Residue replacements in a nanobody designed against a winged helix-turn-helix protein

The target was a winged helix-turn-helix domain-containing protein from Aliarcobacter.

Target sequence: MKSKRSKSQKAQIKEWLEDGLEIDFWKAVEYFKCRSLPQRVEELRKEGLKIKTKYEDGTRCATYYLEKEANAK

Starting nanobody, numbered sequentially along the chain: QVQLQESGGGLVQPGGSLRLSCAASGLDISYYVVSWYRQAPGKERELVATTGLSGRSIQYADSVKGRFTISRDNAKNTVSLQMNSLKPEDTAVYYCNLFRVSDDSNESYWGQGTQVTVSS

Computed backbone of the complex, before any changes:
């Protein structure tokens, strides 16, 4: 018998990004207990999400976000 | 013209509650991530809470977790911050911020702020 499960780390990160929020390693650990953010991002990219990467000045930590089309209406 | 109008600030005793509101005009907030920031005199502006486009993804500063609740009503074009169990260290000007990422440019709008004072 299987109990009801919470969303996977990938699903939670997907929802976060689709909701317009950015994510880095520290947020992934804090909010989703995910220590493998680059792998989850790669999986999501393979599913078709247009995830961009940026780096803040003075940091080696990648920040990921979804690109949205600017001209929506 | 885009305008953000914060309201709901005031003077309250420690342990009290306030509800801040941010009303937007000239744009549709459903396209923006909405955040509340605060700035006390002599300190840097700090993030308090953020709600994503749908309102389902939410993050809070550690100092306010469990006491503050951010919510958005896209139909009314407003965002609210319910502040409970207020402490003197919550005293600050509170600002709403609308933000979205586009290609090479980010859109960001700020309100003028509303003062919250927690003192006996």
């Amino acid at each position: 018998m299987k109990s009801k499960r919470s969303k996977s780390q990938k699903a939670q990160i997907k929802e976060w990004l689709e909701d317009g929020l950015e994510i880095d390693f520290w947020k992934a650990v804090e909010y989703f207990k995910c220590r493998s953010l680059p792998q989850r991002v790669e999986e999501l990219r393979k599913e078709g999400l247009k995830i961009k990467t940026k780096y803040e000045d003075g940091t080696r930590c990648a920040t990921y976000y979804l690109e949205k089309e600017a001209n929506a209406k | 013209q885009v305008q953000l109008q914060e309201s709901g600030g005031g003077l309250v005793q420690p342990g009290g509650s306030l509800r801040l509101s941010c009303a937007a005009s000239g744009l549709d907030i459903s396209y923006y991530v909405v955040s509340w920031y605060r700035q006390a005199p002599g300190k840097e502006r700090e993030l308090v809470a953020t709600t994503g486009l749908s309102g389902r993804s939410i993050q809070y500063a550690d100092s306010v977790k469990g006491r503050f609740t951010i919510s958005r009503d896209n139909a009314k074009n407003t965002v609210s911050l319910q502040m409970n169990s207020l402490k003197p260290e919550d005293t600050a000007v509170y600002y709403c911020n609308l933000f979205r990422v586009s290609d090479d440019s980010n859109e960001s709008y700020w309100g003028q702020g509303t003062q919250v004072t927690v003192s006996s």

All structures and binding outcomes here were predicted by computer, and none was measured.

The first round made the replacement p.Thr50Asp in the binder's CDR2, and predicted binding was reduced. Thr50 had only grazed the target's Leu21, and the variant could not be placed confidently on the target. A charge beside a leucine may be costly, because it gives up water without finding a partner. The starting design remained the baseline.

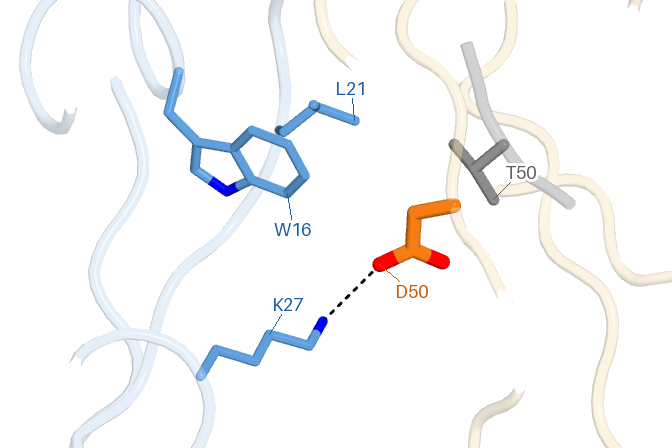
Close-up of p.Thr50Asp with target Trp16, Leu21 and Lys27, showing the old side chain in gray, the new one in orange and target residues in blue. Throughout, dashed lines are the polar contacts of just the one model drawn; the text goes by what most predictions agree on, which may be fewer bonds.

With p.Gln59Leu, also in CDR2, predicted binding was essentially unchanged. The glutamine had rested against the target's Trp16 and Tyr31, and leucine did the same. This aromatic surface apparently accepted either a polar or a nonpolar neighbor of similar size. The replacement was not kept.

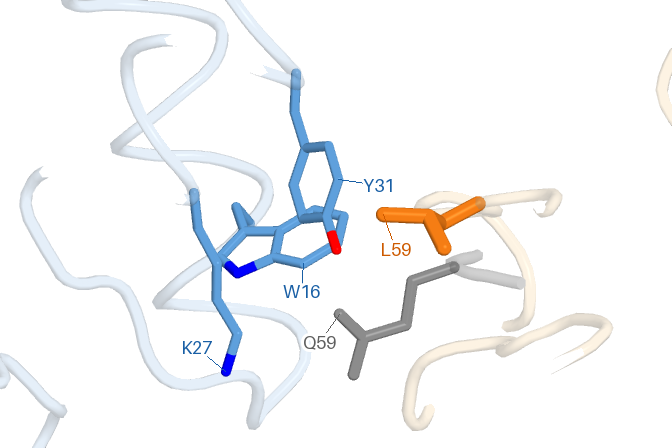
Close-up of p.Gln59Leu with target Trp16, Lys27 and Tyr31.

The next round, p.Val33Asp/p.Gly55Glu, gave a poorer predicted binder. In the baseline, Val33 of CDR1 lay against the target's Gly20 and Leu21, while Gly55 of CDR2 skimmed its Asp19. The variant had no reliable binding pose. One new carboxylate replaced a hydrophobic contact and the other sat near an acidic residue, so either could have been responsible. Both were discarded.

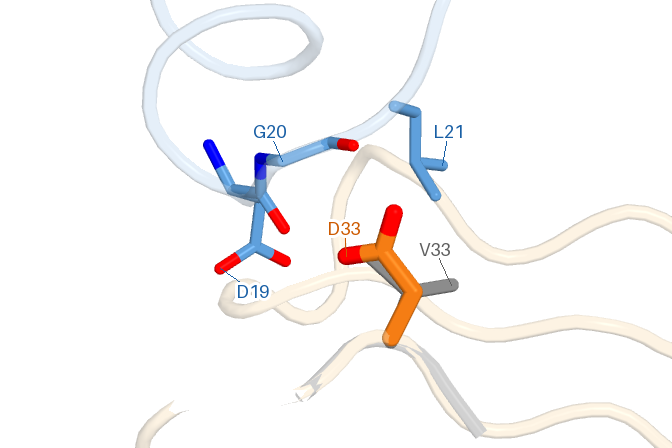
Close-up of p.Val33Asp with target Asp19, Gly20 and Leu21, the variant overlaid on the baseline pose.

The pair p.Gly55Val/p.Asp103Trp underperformed in silico and was dropped. Asp103, in the binder's CDR3, had been near the like-charged target Glu67, so removing its charge might have been expected to help. However, tryptophan is bulky, and valine could have strained the CDR2 turn beside target Asp19. With no trustworthy pose, these possibilities could not be separated.

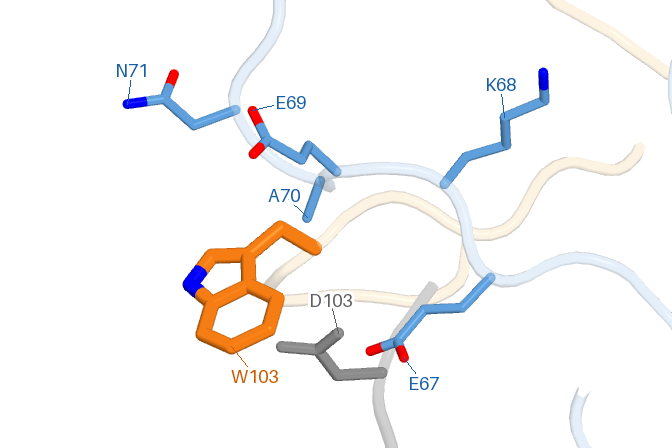
Close-up of p.Asp103Trp with target residues Glu67 to Asn71, the variant overlaid on the baseline pose.

Predicted binding was reduced by p.Gly52Ser in CDR2. The glycine had made only glancing contact with the target's Asp19 and Leu21, yet adding a small side chain left the binder's placement uncertain. The loop may need glycine's backbone freedom, or there may be no spare room here. Gly52 stayed.

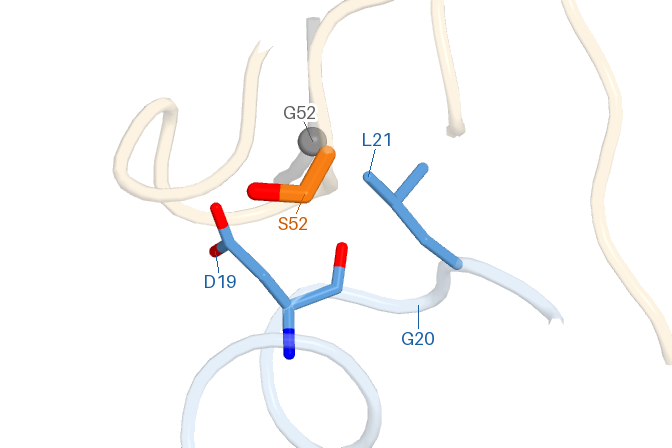
Close-up of p.Gly52Ser with target Asp19, Gly20 and Leu21, the variant overlaid on the baseline pose.

The CDR3 replacement p.Val101His produced a far better predicted binder. Valine had leaned on the target's Tyr65. Histidine kept that contact and added a hydrogen bond to the target's Glu22. Its ring offers both a flat face for packing and a nitrogen that can donate to a carboxylate, which probably explains its fit at this partly aromatic, partly acidic site. This design became the baseline.

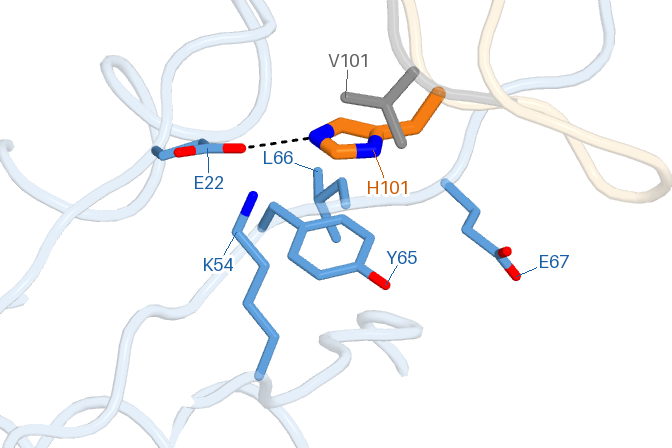
Close-up of p.Val101His with target Glu22, Lys54, Tyr65, Leu66 and Glu67.

Further along CDR3, p.Asn106Asp left predicted binding about where it had been. Neither residue made lasting contact with the target, so the added charge seemingly had little to attract or repel. Asn106 was retained.

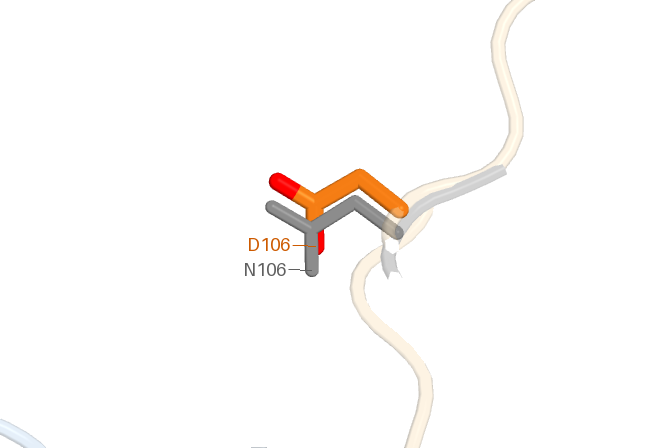
Close-up of p.Asn106Asp, with no target residue near enough to be drawn.

A round combining p.Tyr31Phe/p.Arg100Pro greatly reduced predicted binding. Neither the binder's Tyr31 in CDR1 nor its Arg100 in CDR3 had touched the target consistently, so lost contacts did not explain the result, and the variant lacked a dependable pose. Proline restricts the backbone and might have displaced the neighboring His101, although the loss of the tyrosine hydroxyl was not tested separately. The baseline stood.

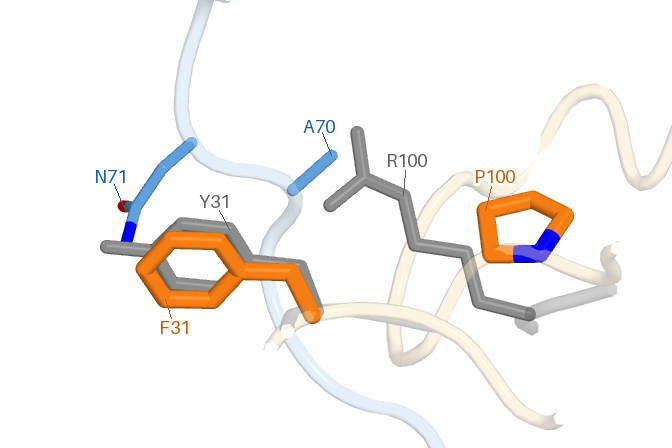
Close-up of p.Tyr31Phe/p.Arg100Pro with target Ala70 and Asn71, the variant overlaid on the baseline pose.

In CDR2, p.Gly52Pro/p.Leu53Val underperformed in silico by a wide margin. Leu53 had packed against the target's Asp19 and formed backbone hydrogen bonds with it, with Gly52 close alongside. No convincing pose emerged for the variant. A rigid proline followed by a beta-branched valine could have distorted this stretch of backbone. That would agree with the serine result at position 52, though valine's share remained unknown. Neither was kept.

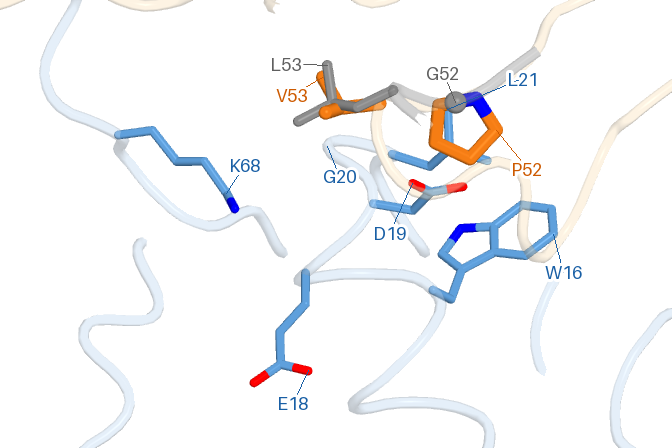
Close-up of p.Gly52Pro/p.Leu53Val with target Trp16, Glu18 to Leu21 and Lys68, the variant overlaid on the baseline pose.

The design carrying p.Thr51Tyr in CDR2 was a poorer predicted binder. Threonine had brushed the target's Leu21, whereas tyrosine found no stable partner on the target, and contacts shifted around it. The binder's Leu53, Gly55 and Arg56 gained interactions with target Gly20, Asp19 and Glu15, respectively. Meanwhile, binder Ser57 lost a hydrogen bond to Asp19 and its packing on Leu21, and the salt bridge from framework Lys65 to target Glu30 disappeared. The large ring seemed to reposition the loop at a net cost, and Thr51 stayed.

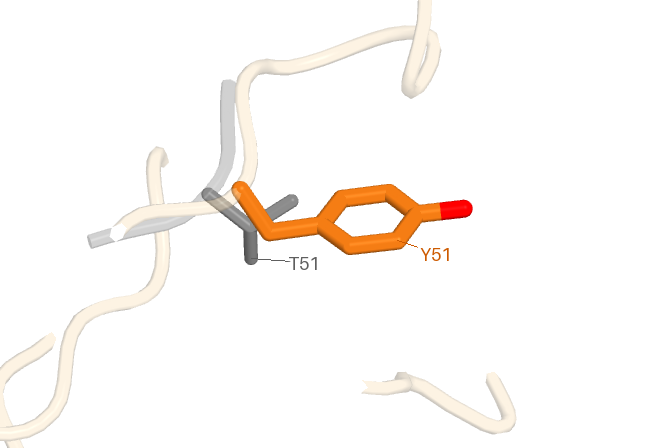
Close-up of p.Thr51Tyr, with no target residue near enough to be drawn.

With p.Val33Met in CDR1, predicted binding was reduced. Valine had sat snugly against the target's Gly20 and Leu21, but methionine scarcely reached them despite its greater length. Hydrophobic character alone was apparently insufficient, and a compact, branched shape seemed to suit this spot. Valine was retained.

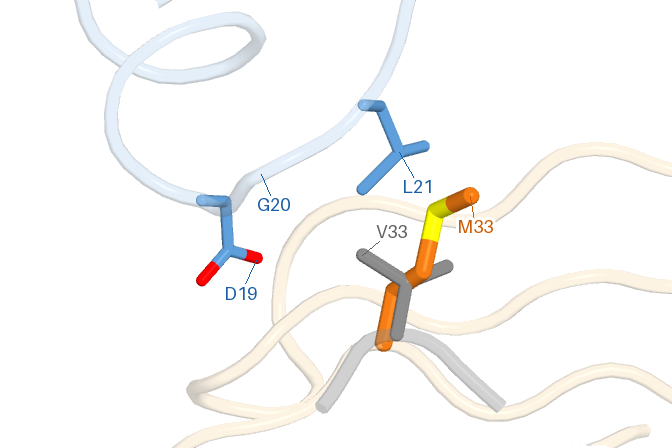
Close-up of p.Val33Met with target Asp19, Gly20 and Leu21.

The CDR3 pair p.His101Val/p.Asn106Ser gave a much poorer predicted binder. The restored valine formed a main-chain hydrogen bond with the target's Lys68, but the histidine's interactions with Glu22 and Tyr65 were gone. The binder's Arg56 also ended up near the positively charged target Lys7. Position 106 remained out of contact. Since histidine alone had brought a large gain earlier, its removal was the likely cause, and the baseline was kept.

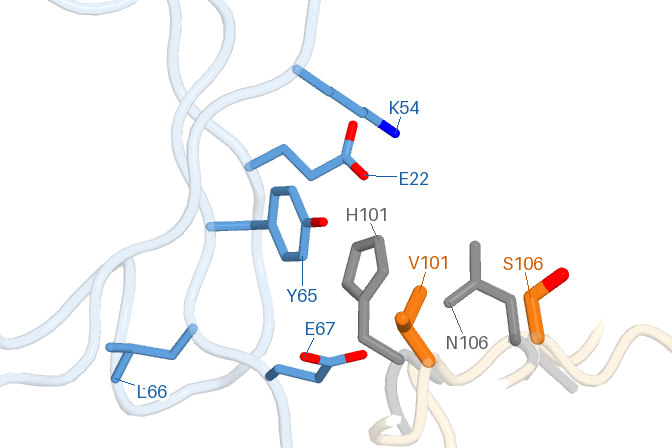
Close-up of p.His101Val/p.Asn106Ser with target Glu22, Lys54, Tyr65, Leu66 and Glu67.

The replacement p.Ser57Thr in CDR2 underperformed in silico. Like serine, threonine lay against the target's Trp16, Asp19 and Leu21 and hydrogen-bonded to Asp19, so the contacts offered no explanation. The extra methyl group may have crowded a close-fitting site. Serine was carried forward.

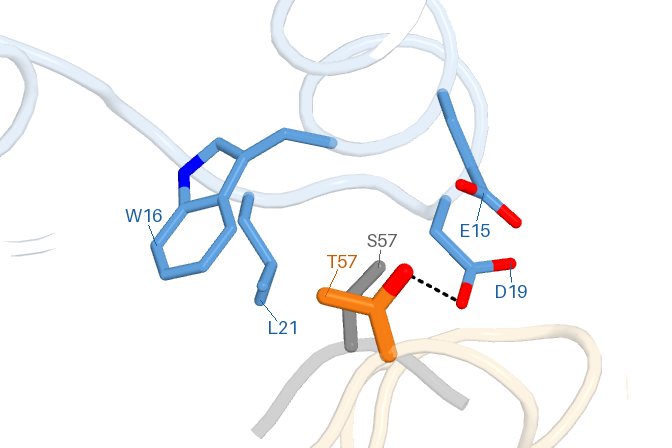
Close-up of p.Ser57Thr with target Glu15, Trp16, Asp19 and Leu21.

Predicted binding was improved by p.Leu53Tyr in CDR2. Leucine had packed only on the target's Asp19. Tyrosine preserved the backbone hydrogen bonds to that residue and extended the packing to Glu18, Gly20 and Lys68. The binder's His101 also gained a main-chain hydrogen bond with Lys68. A broad ring with a polar tip plausibly suited this charged surface, covering more of it while tolerating exposure to water. The variant became the baseline.

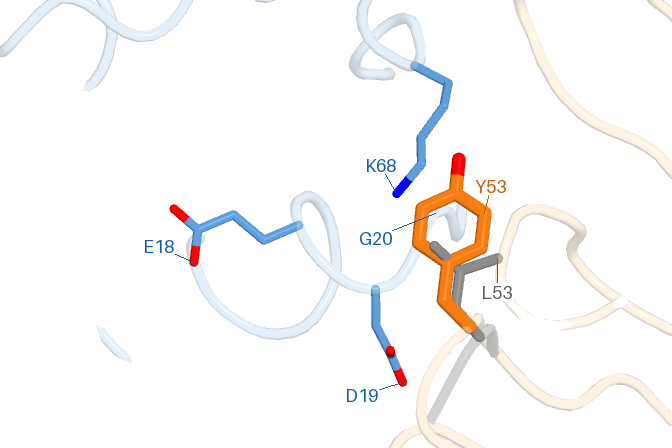
Close-up of p.Leu53Tyr with target Glu18, Asp19, Gly20 and Lys68.

The round with p.Tyr31Val/p.Ile58Val left predicted binding effectively unchanged. The binder's Tyr31 had by now come to rest on the target's Lys68, and valine did so too. In CDR2, Ile58 had lightly touched the target's Trp16, Leu21 and Tyr31, and valine no longer reached Leu21. Binder Tyr53 also slipped away from target Glu18. These peripheral differences seemed to matter little, or to offset one another, and neither replacement was adopted.

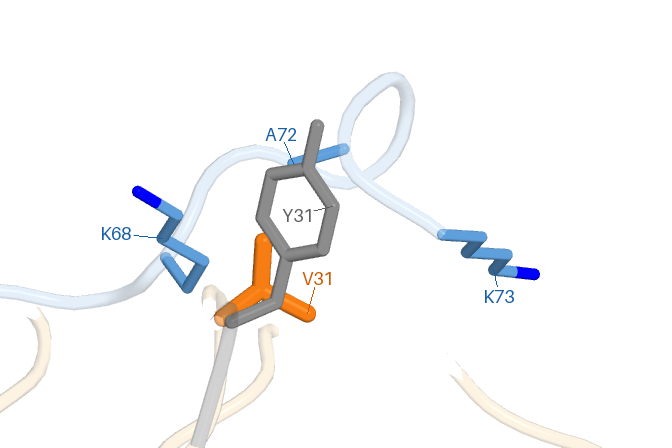
Close-up of p.Tyr31Val with target Lys68, Ala72 and Lys73.

The combination p.Tyr31Asp/p.Gln59Ile outperformed the baseline in silico. In CDR1, Asp31 maintained the packing on the target's Lys68 and added a salt bridge, which neither tyrosine nor valine could offer. In CDR2, Ile59 kept contact with target Trp16 but exchanged the target's Tyr31 for Leu21 and Lys27. Charge pairing and hydrophobic packing could both have helped. The earlier leucine at 59 had made little difference, but isoleucine packed differently, so neither replacement could be given sole credit. Both were kept.

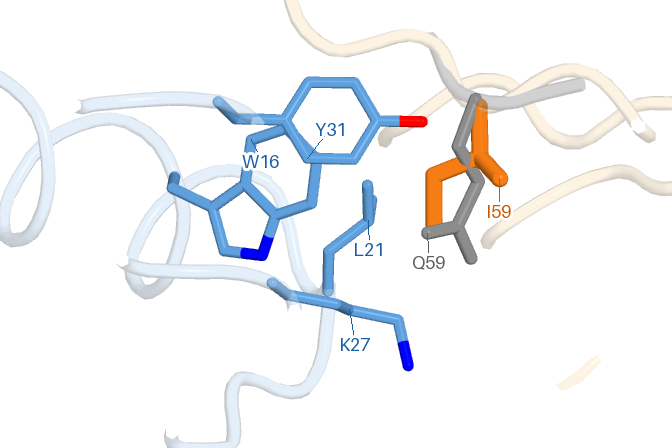
Close-up of p.Gln59Ile with target Trp16, Leu21, Lys27 and Tyr31.

That design, p.Tyr31Asp/p.Leu53Tyr/p.Gln59Ile/p.Val101His relative to the start, was the best overall. It was a far better predicted binder than the starting nanobody, although its modelled interface carried only moderate confidence.

Final sequence: QVQLQESGGGLVQPGGSLRLSCAASGLDISDYVVSWYRQAPGKERELVATTGYSGRSIIYADSVKGRFTISRDNAKNTVSLQMNSLKPEDTAVYYCNLFRHSDDSNESYWGQGTQVTVSS

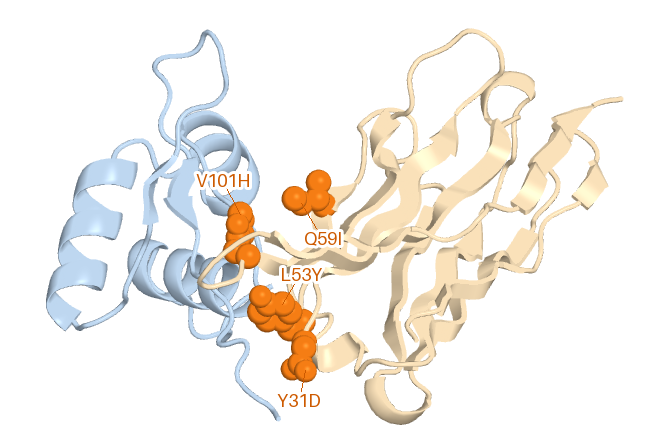
The whole final complex, with the target in pale blue, the binder in pale orange and the side chains that differ from the start as orange spheres.

For this target, the predictions favor a CDR2 fitted closely around Asp19, with binder residues 53, 54 and 57 supplying hydrogen bonds. They favor a broad tyrosine at 53, a small serine at 57 and, in CDR1, a compact valine at 33 against target Gly20 and Leu21. In CDR3, the preferred residue at 101 is histidine, which reaches both Glu22 and Tyr65 of the target. An acidic residue at 31 facing target Lys68 and isoleucine at 59 against target Trp16, Leu21 and Lys27 are favored together. Binder Arg56 and Lys65 complement target Glu15 and Glu30, although neither was varied.

The predictions disfavor a negative charge at binder position 50, a bulky ring at 51, the loss of glycine at 52, and larger side chains at 33 or 57. Aspartate at 33, proline at 100 and replacements of Gly55 also warrant caution, but were tried only in pairs. Binder Asp62 and Asp103 still lie near the like-charged target Glu30 and Glu67, and whether relieving those pairings would improve predicted binding remains open.